The target is an alpha/beta fold hydrolase from a Verrucomicrobiaceae bacterium.

Target sequence: MQPLIWYIHGLQSTHRSFNFLKSKFPEHEYVDVMYDANESMIRLVETLVARIESQDRPLILVGHSLGGVIAAAVATRTTKVTKVATLSSPFGGSKVASLLRWMCMSPSLDNIHPHSALMNDIRRSRVRQPTLSVVTTGGSTPLIGEDNDGVVTVASQKEIKGPIFFERDVNHFEVLLCEDVAELLGGFLFE

Starting minibinder sequence: NIEKIIYDFSVFLFQFLFLLKYSKNKKVLYKFTKYFLNDDDDDDDAELDKFNAKYFTKKVDKLD

All structures and outcomes here are computed, and none has been checked by experiment.

The first step is D8N, in the binder's first helix, where Asp8 forms a salt bridge with the target's Arg16. The edit yields a binder predicted to grip the target about as firmly as the parent sequence, which is retained. Asn8 loses the bridge and only grazes target Thr14, suggesting that this charge pair contributes little.

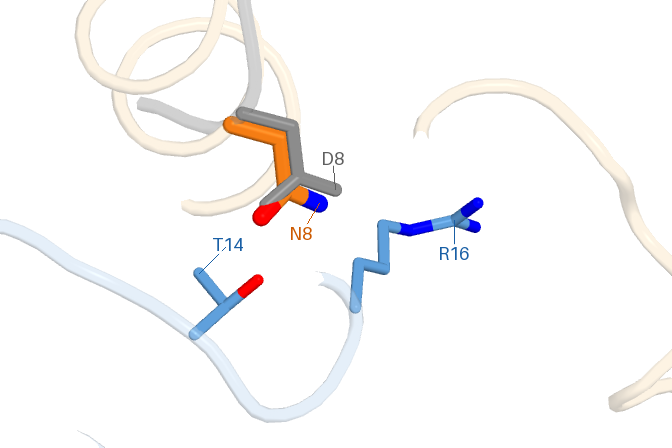
The D8N edit beside target Thr14 and Arg16, with the old side chain in gray, the new one in orange and target residues in blue. Here and below, any dashes link polar atoms that lie close in one sampled model; the text goes by what most predictions agree on, which may be fewer bonds.

F14S replaces a ring in the same helix that rests against the target's Phe173. On this prediction, the edit would make binding stronger, and the variant becomes the parent sequence. Ser14 has no steady contact with the target, while binder Tyr55 gains one with target Thr47 and binder Phe56 leaves target Val31. These changes do not clearly explain the gain, although a smaller side chain may let the helix settle more comfortably.

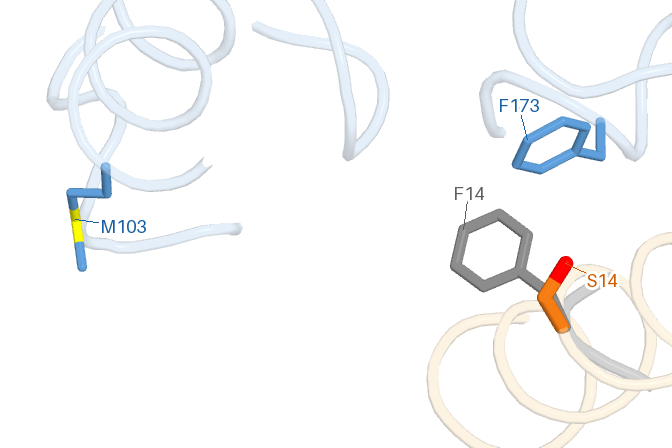
The F14S edit with target Met103 and Phe173.

In the second helix, F36E alters a residue that packs against target Arg16 and hydrogen-bonds to it through the backbone. Predicted affinity after the edit stands far below that of the parent sequence, and it is discarded. Glu36 still lies against Arg16, but the backbone bond is gone and no salt bridge takes its place. Binder Tyr35 also loses target Ser23, and binder Gln15 shifts its hydrogen bond from target Ser13 to the backbone of Gln12. The arginine seems better served here by a flat ring than by an opposite charge.

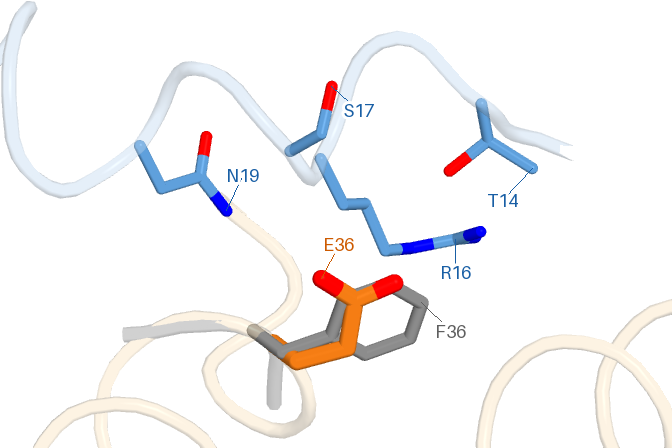
The F36E edit with target Thr14, Arg16, Ser17 and Asn19.

The next step, L19M, concerns a first-helix leucine that touches target Phe173 and Glu174. With the edit in place, the modelled binder holds the target much as before, so Leu19 stays. Methionine keeps Phe173 and trades Glu174 for Leu177, while salt bridges from binder Lys24 to target Asp169 and from binder Asp39 to target Arg16 disappear. Either hydrophobic side chain apparently covers this patch adequately.

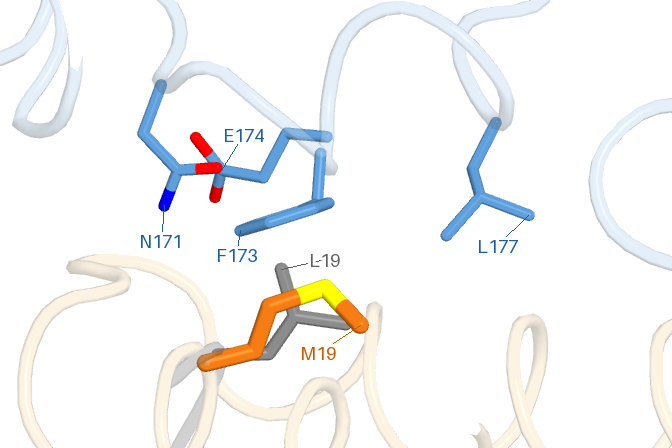
The L19M edit with target Asn171, Phe173, Glu174 and Leu177.

F32M changes a second-helix phenylalanine that packs against target Leu177. It yields a binder expected to grip far less firmly than the parent sequence, and is dropped. No reliable bound arrangement emerges, so new contacts cannot be described. Methionine is also hydrophobic, which suggests that the ring's shape or rigidity matters, either against Leu177 or within the binder's own fold.

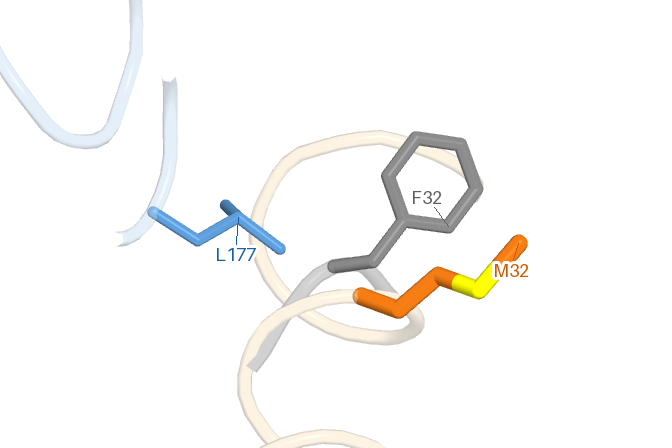
The F32M edit with target Leu177.

One turn earlier, V28W enlarges a valine that sits against target Glu174 and Leu177. On this prediction, binding would be much weaker, and the valine is kept. The variant cannot be placed on the target with confidence. A plausible reason is that tryptophan does not fit in the space that valine fills.

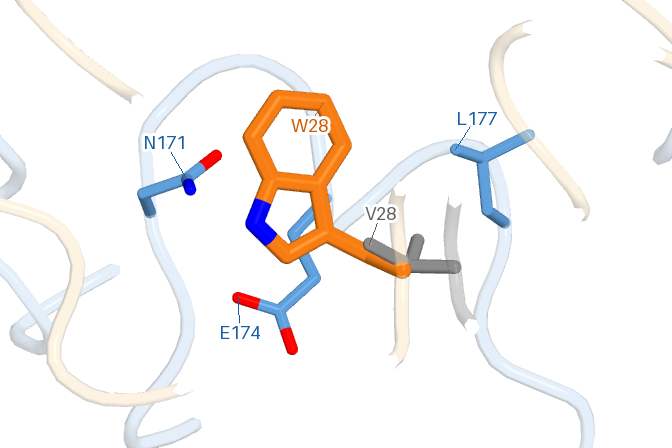
The V28W edit with target Asn171, Glu174 and Leu177.

F36R returns to the binder phenylalanine that packs on and backbone-bonds to target Arg16. Computed affinity falls far below that of the parent sequence, which remains unchanged. There is no dependable model of the complex. Repulsion between the two arginines may contribute, but glutamate also fared badly, so loss of the ring is the likelier common cause.

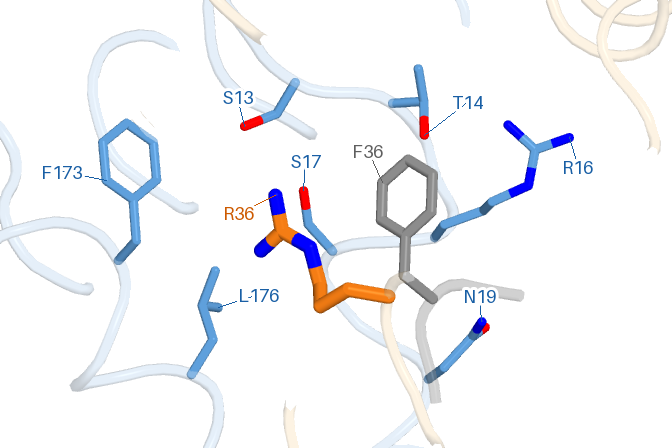
The F36R edit with nearby target residues, including Thr14, Arg16, Ser17 and Asn19.

F36Q puts a neutral, polar side chain in place of the same ring against target Arg16. With this edit, the binder is predicted to bind far more loosely, and it is set aside. Again its placement is uncertain. Negative, positive and neutral polar replacements have now all been costly, which points to a need for a broad, largely nonpolar surface.

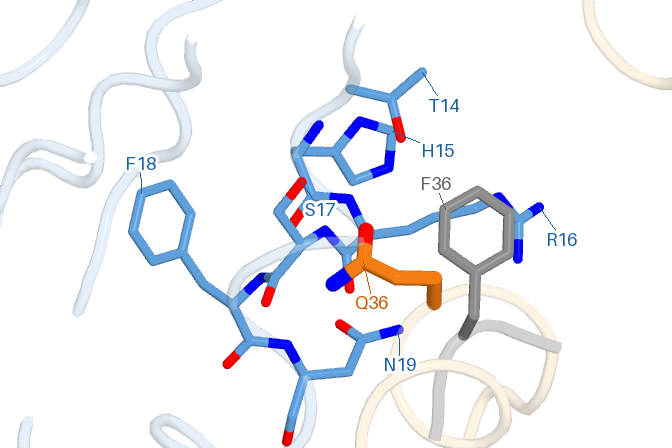
The F36Q edit, overlaid on the parent sequence's pose, with target residues Thr14 through Asn19.

In the third helix, K50S shortens a lysine that has no steady contact with the target. The resulting binder is predicted to grip about as firmly as the parent sequence, and the edit is not kept. Ser50 makes no lasting contact either. The binder shifts, parting its Tyr35, Asp39 and Tyr55 from target Ser23, Arg16 and Thr47 respectively, so those contacts appear dispensable in this variant.

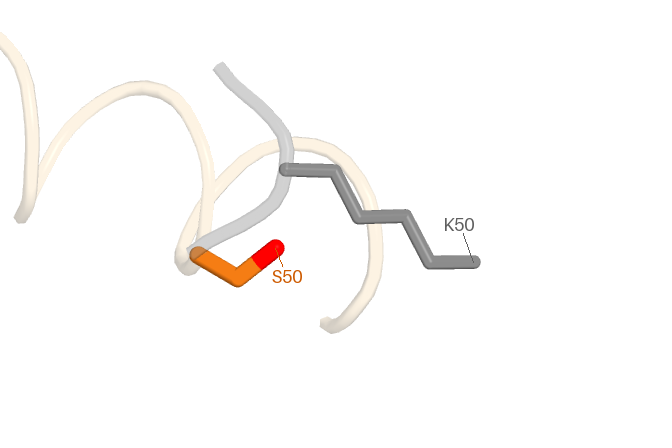
The K50S edit, with the old binder overlaid on the new pose and no target residue near enough to draw.

F56W enlarges a third-helix ring that, in the parent sequence, lies against target Asp32 and Met34. On this prediction, binding would be essentially no different, and Phe56 stays. The binder repositions and Trp56 has no steady partner, while binder Leu19 loses target Glu174 and binder Tyr55 loses target Thr47. This part of the third helix probably does little to anchor the complex.

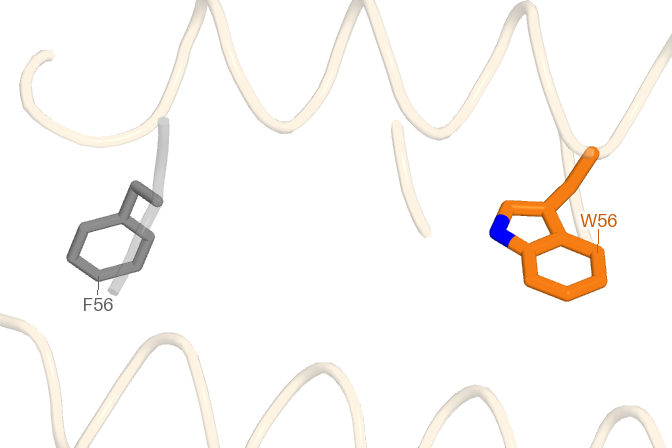
The F56W edit, with the old binder overlaid on the new pose and no target residue within drawing range.

S23H falls in the loop between the binder's first two helices, where Ser23 hydrogen-bonds to target Asn171 and Glu174 and nestles against the latter. Predicted affinity stands far below that of the parent sequence, and the edit is rejected. No trustworthy pose is found. Histidine can form hydrogen bonds, but its ring is probably too large to make them from the serine's position.

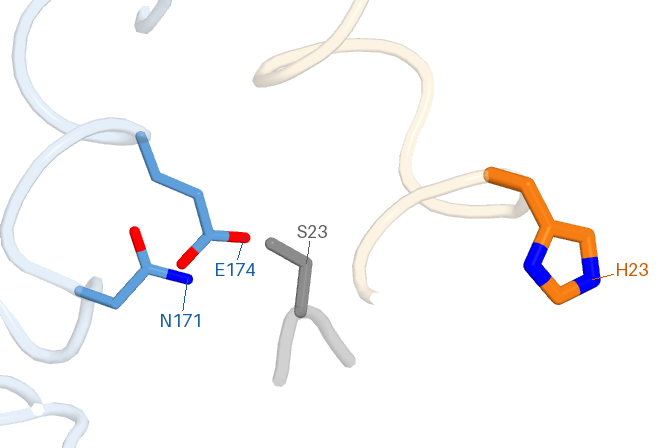
The S23H edit, overlaid on the parent sequence's pose, with target Asn171 and Glu174.

K59I makes a third-helix lysine hydrophobic, at a position with no steady target contact. With the edit in place, the binder is predicted to bind more tightly, and this variant becomes the parent sequence. Ile59 itself stays clear of the target, but the pose changes. Binder Asp45 and Asp49 form salt bridges with target Arg16, and binder Val11 reaches target Thr14. Meanwhile binder Leu19, Lys24 and Tyr55 lose target Glu174, Asp169 and Thr47 respectively. The benefit is presumably indirect, perhaps a repositioning of the third helix that brings its acidic residues to the arginine.

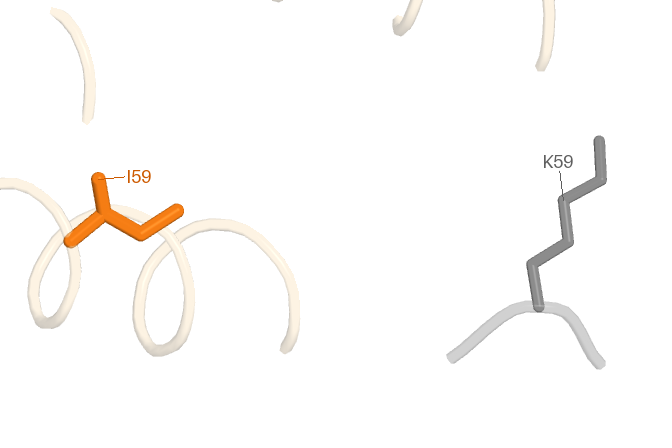
The K59I edit, with the old binder overlaid on the new pose and no target residue close enough to show.

D8N is now applied to the new parent sequence, in which Asp8 still forms a salt bridge with target Arg16. It yields a binder expected to grip about as firmly, and is not carried forward. Asn8 rests against Arg16 without the bridge. Binder Lys4 is no longer close to that like charge, and binder Lys24 regains target Asp169. In both backgrounds, the charge at position 8 appears optional.

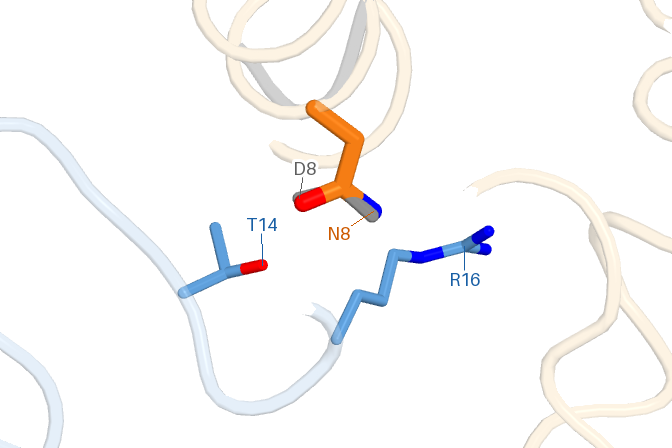
The D8N edit in the K59I background, with target Thr14 and Arg16.

Q15Y replaces a first-helix glutamine that hydrogen-bonds to target Ser13 and packs against target Phe173. On this prediction, the edit would weaken binding, so Gln15 remains. Tyrosine preserves both interactions, and binder Phe36 gains target Ser17, but binder Val28 loses target Glu174. The contacts alone do not settle the cause, though the bulkier ring may nudge the helices out of their best fit.

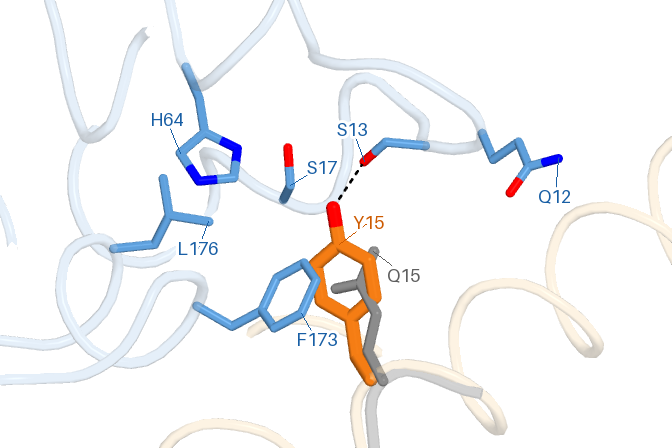
The Q15Y edit with nearby target residues, including Gln12, Ser13 and Phe173.

At the end of that helix, Y22Q removes a ring that only brushes target Asn171. Computed affinity is roughly level with that of the parent sequence, which is retained. Gln22 skims target Gly139, Ser140, Thr141, Gly150 and Asn171, and binder Val11 loses target Thr14. Neither side chain engages firmly, as would be expected at a tolerant edge of the interface.

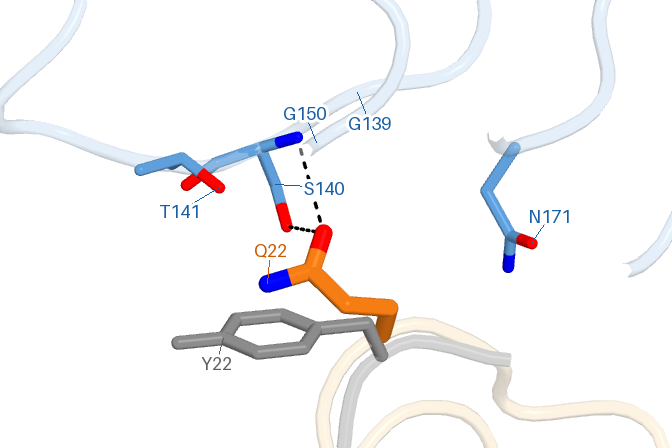
The Y22Q edit with target Gly139, Ser140, Thr141, Gly150 and Asn171.

F36W offers a larger ring where binder Phe36 packs against target Arg16 and makes its backbone hydrogen bond. With this edit, the modelled binder holds the target about as before, and Phe36 is kept. Trp36 maintains both interactions and adds target Ser17, although binder Tyr7 loses target Ser13 and Thr14. Taken with the three polar replacements, this suggests that the position needs an aromatic face, which can stack against arginine's flat, charged end.

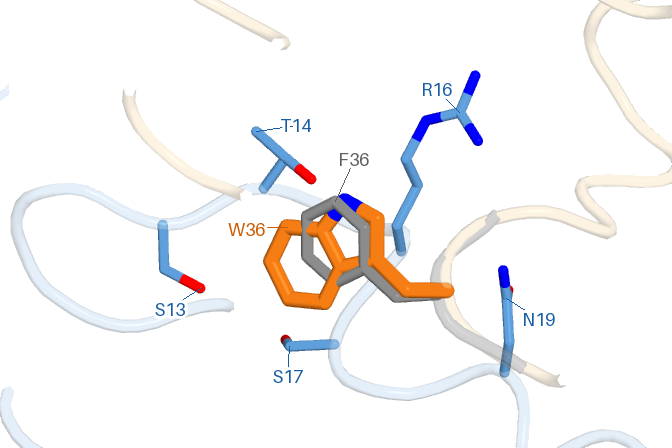
The F36W edit with target Ser13, Thr14, Arg16, Ser17 and Asn19.

S23N revisits the binder's loop serine, which now packs against and hydrogen-bonds to target Glu174. The edit yields a binder predicted to grip far less firmly than the parent sequence, and is discarded. The complex cannot be modelled with confidence. As with histidine, polarity seems insufficient when the hydrogen-bonding group is larger and sits farther from the backbone.

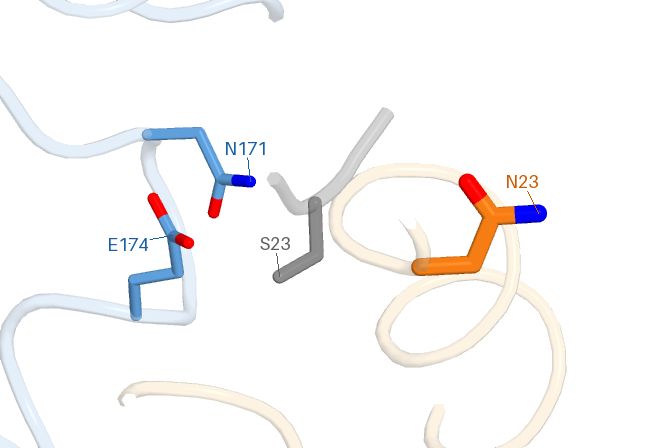
The S23N edit, overlaid on the parent sequence's pose, with target Asn171 and Glu174.

S23T adds a methyl group to the same serine, the binder's hydrogen-bond partner for target Glu174. On this prediction, binding would be about the same, and the serine stays. Thr23 keeps the hydrogen bond, although its packing against Glu174 lapses and binder Leu19 loses target Phe173. Serine and threonine hold a hydroxyl at the same distance from the backbone, which probably explains why threonine is tolerated where histidine and asparagine are not.

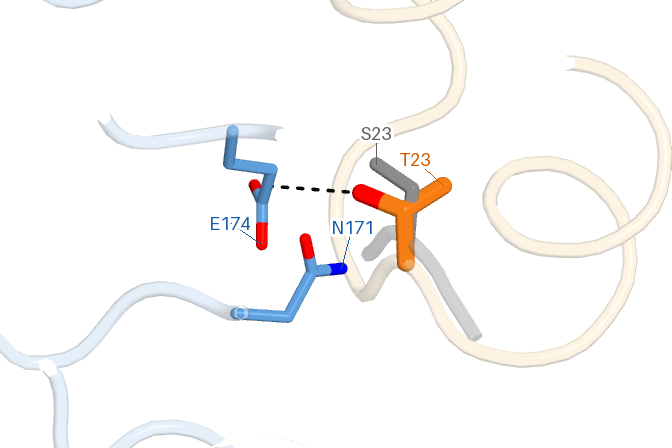
The S23T edit with target Asn171 and Glu174.

The best design overall carries F14S and K59I. It has a confidently modelled interface and is predicted to bind far better than the starting design.

Final sequence: NIEKIIYDFSVFLSQFLFLLKYSKNKKVLYKFTKYFLNDDDDDDDAELDKFNAKYFTKIVDKLD

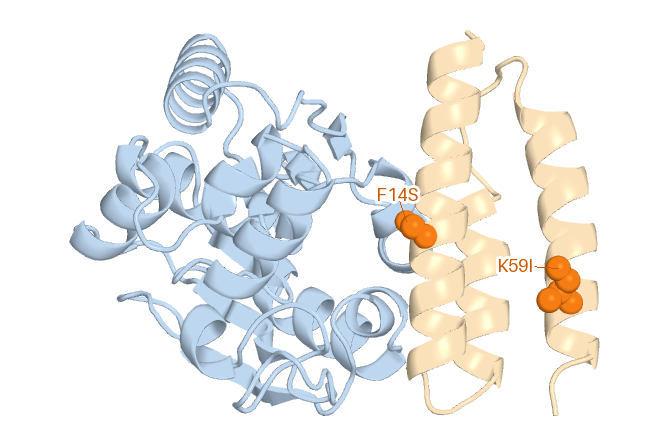
The final complex, with the target in pale blue, the binder in pale orange and the side chains that differ from the start as orange spheres.

The predictions favor a binder that spans two areas of this target. Around target Arg16, they favor an aromatic residue at binder position 36, either phenylalanine or tryptophan, and disfavor the polar and charged replacements tried. Binder Asp39, Asp45 and Asp49 also pair with this arginine, while the charge on Asp8 appears optional. Around target Phe173, Glu174 and Leu177, they favor a small hydroxyl side chain at binder position 23, a compact residue at 28, phenylalanine over methionine at 32, glutamine over tyrosine at 15, and leucine or methionine at 19. Added bulk at 15, 23 and 28 is best avoided, apart from threonine's extra methyl at 23.

Three further binder residues make extensive contacts but were never edited, so their requirements are untested. Phe18 lies against target Gly150, Val151, Asn171 and Phe173, Lys31 against target Phe20, Leu177 and Glu179, and Tyr35 against target Asn19, Phe20 and Ser23. Binder positions 22, 50 and 56 tolerate the changes tried. Finally, the predictions favor serine at 14 and isoleucine at 59, neither of which touches the target steadily, so residues that influence how the binder sits deserve attention alongside those that make the contacts.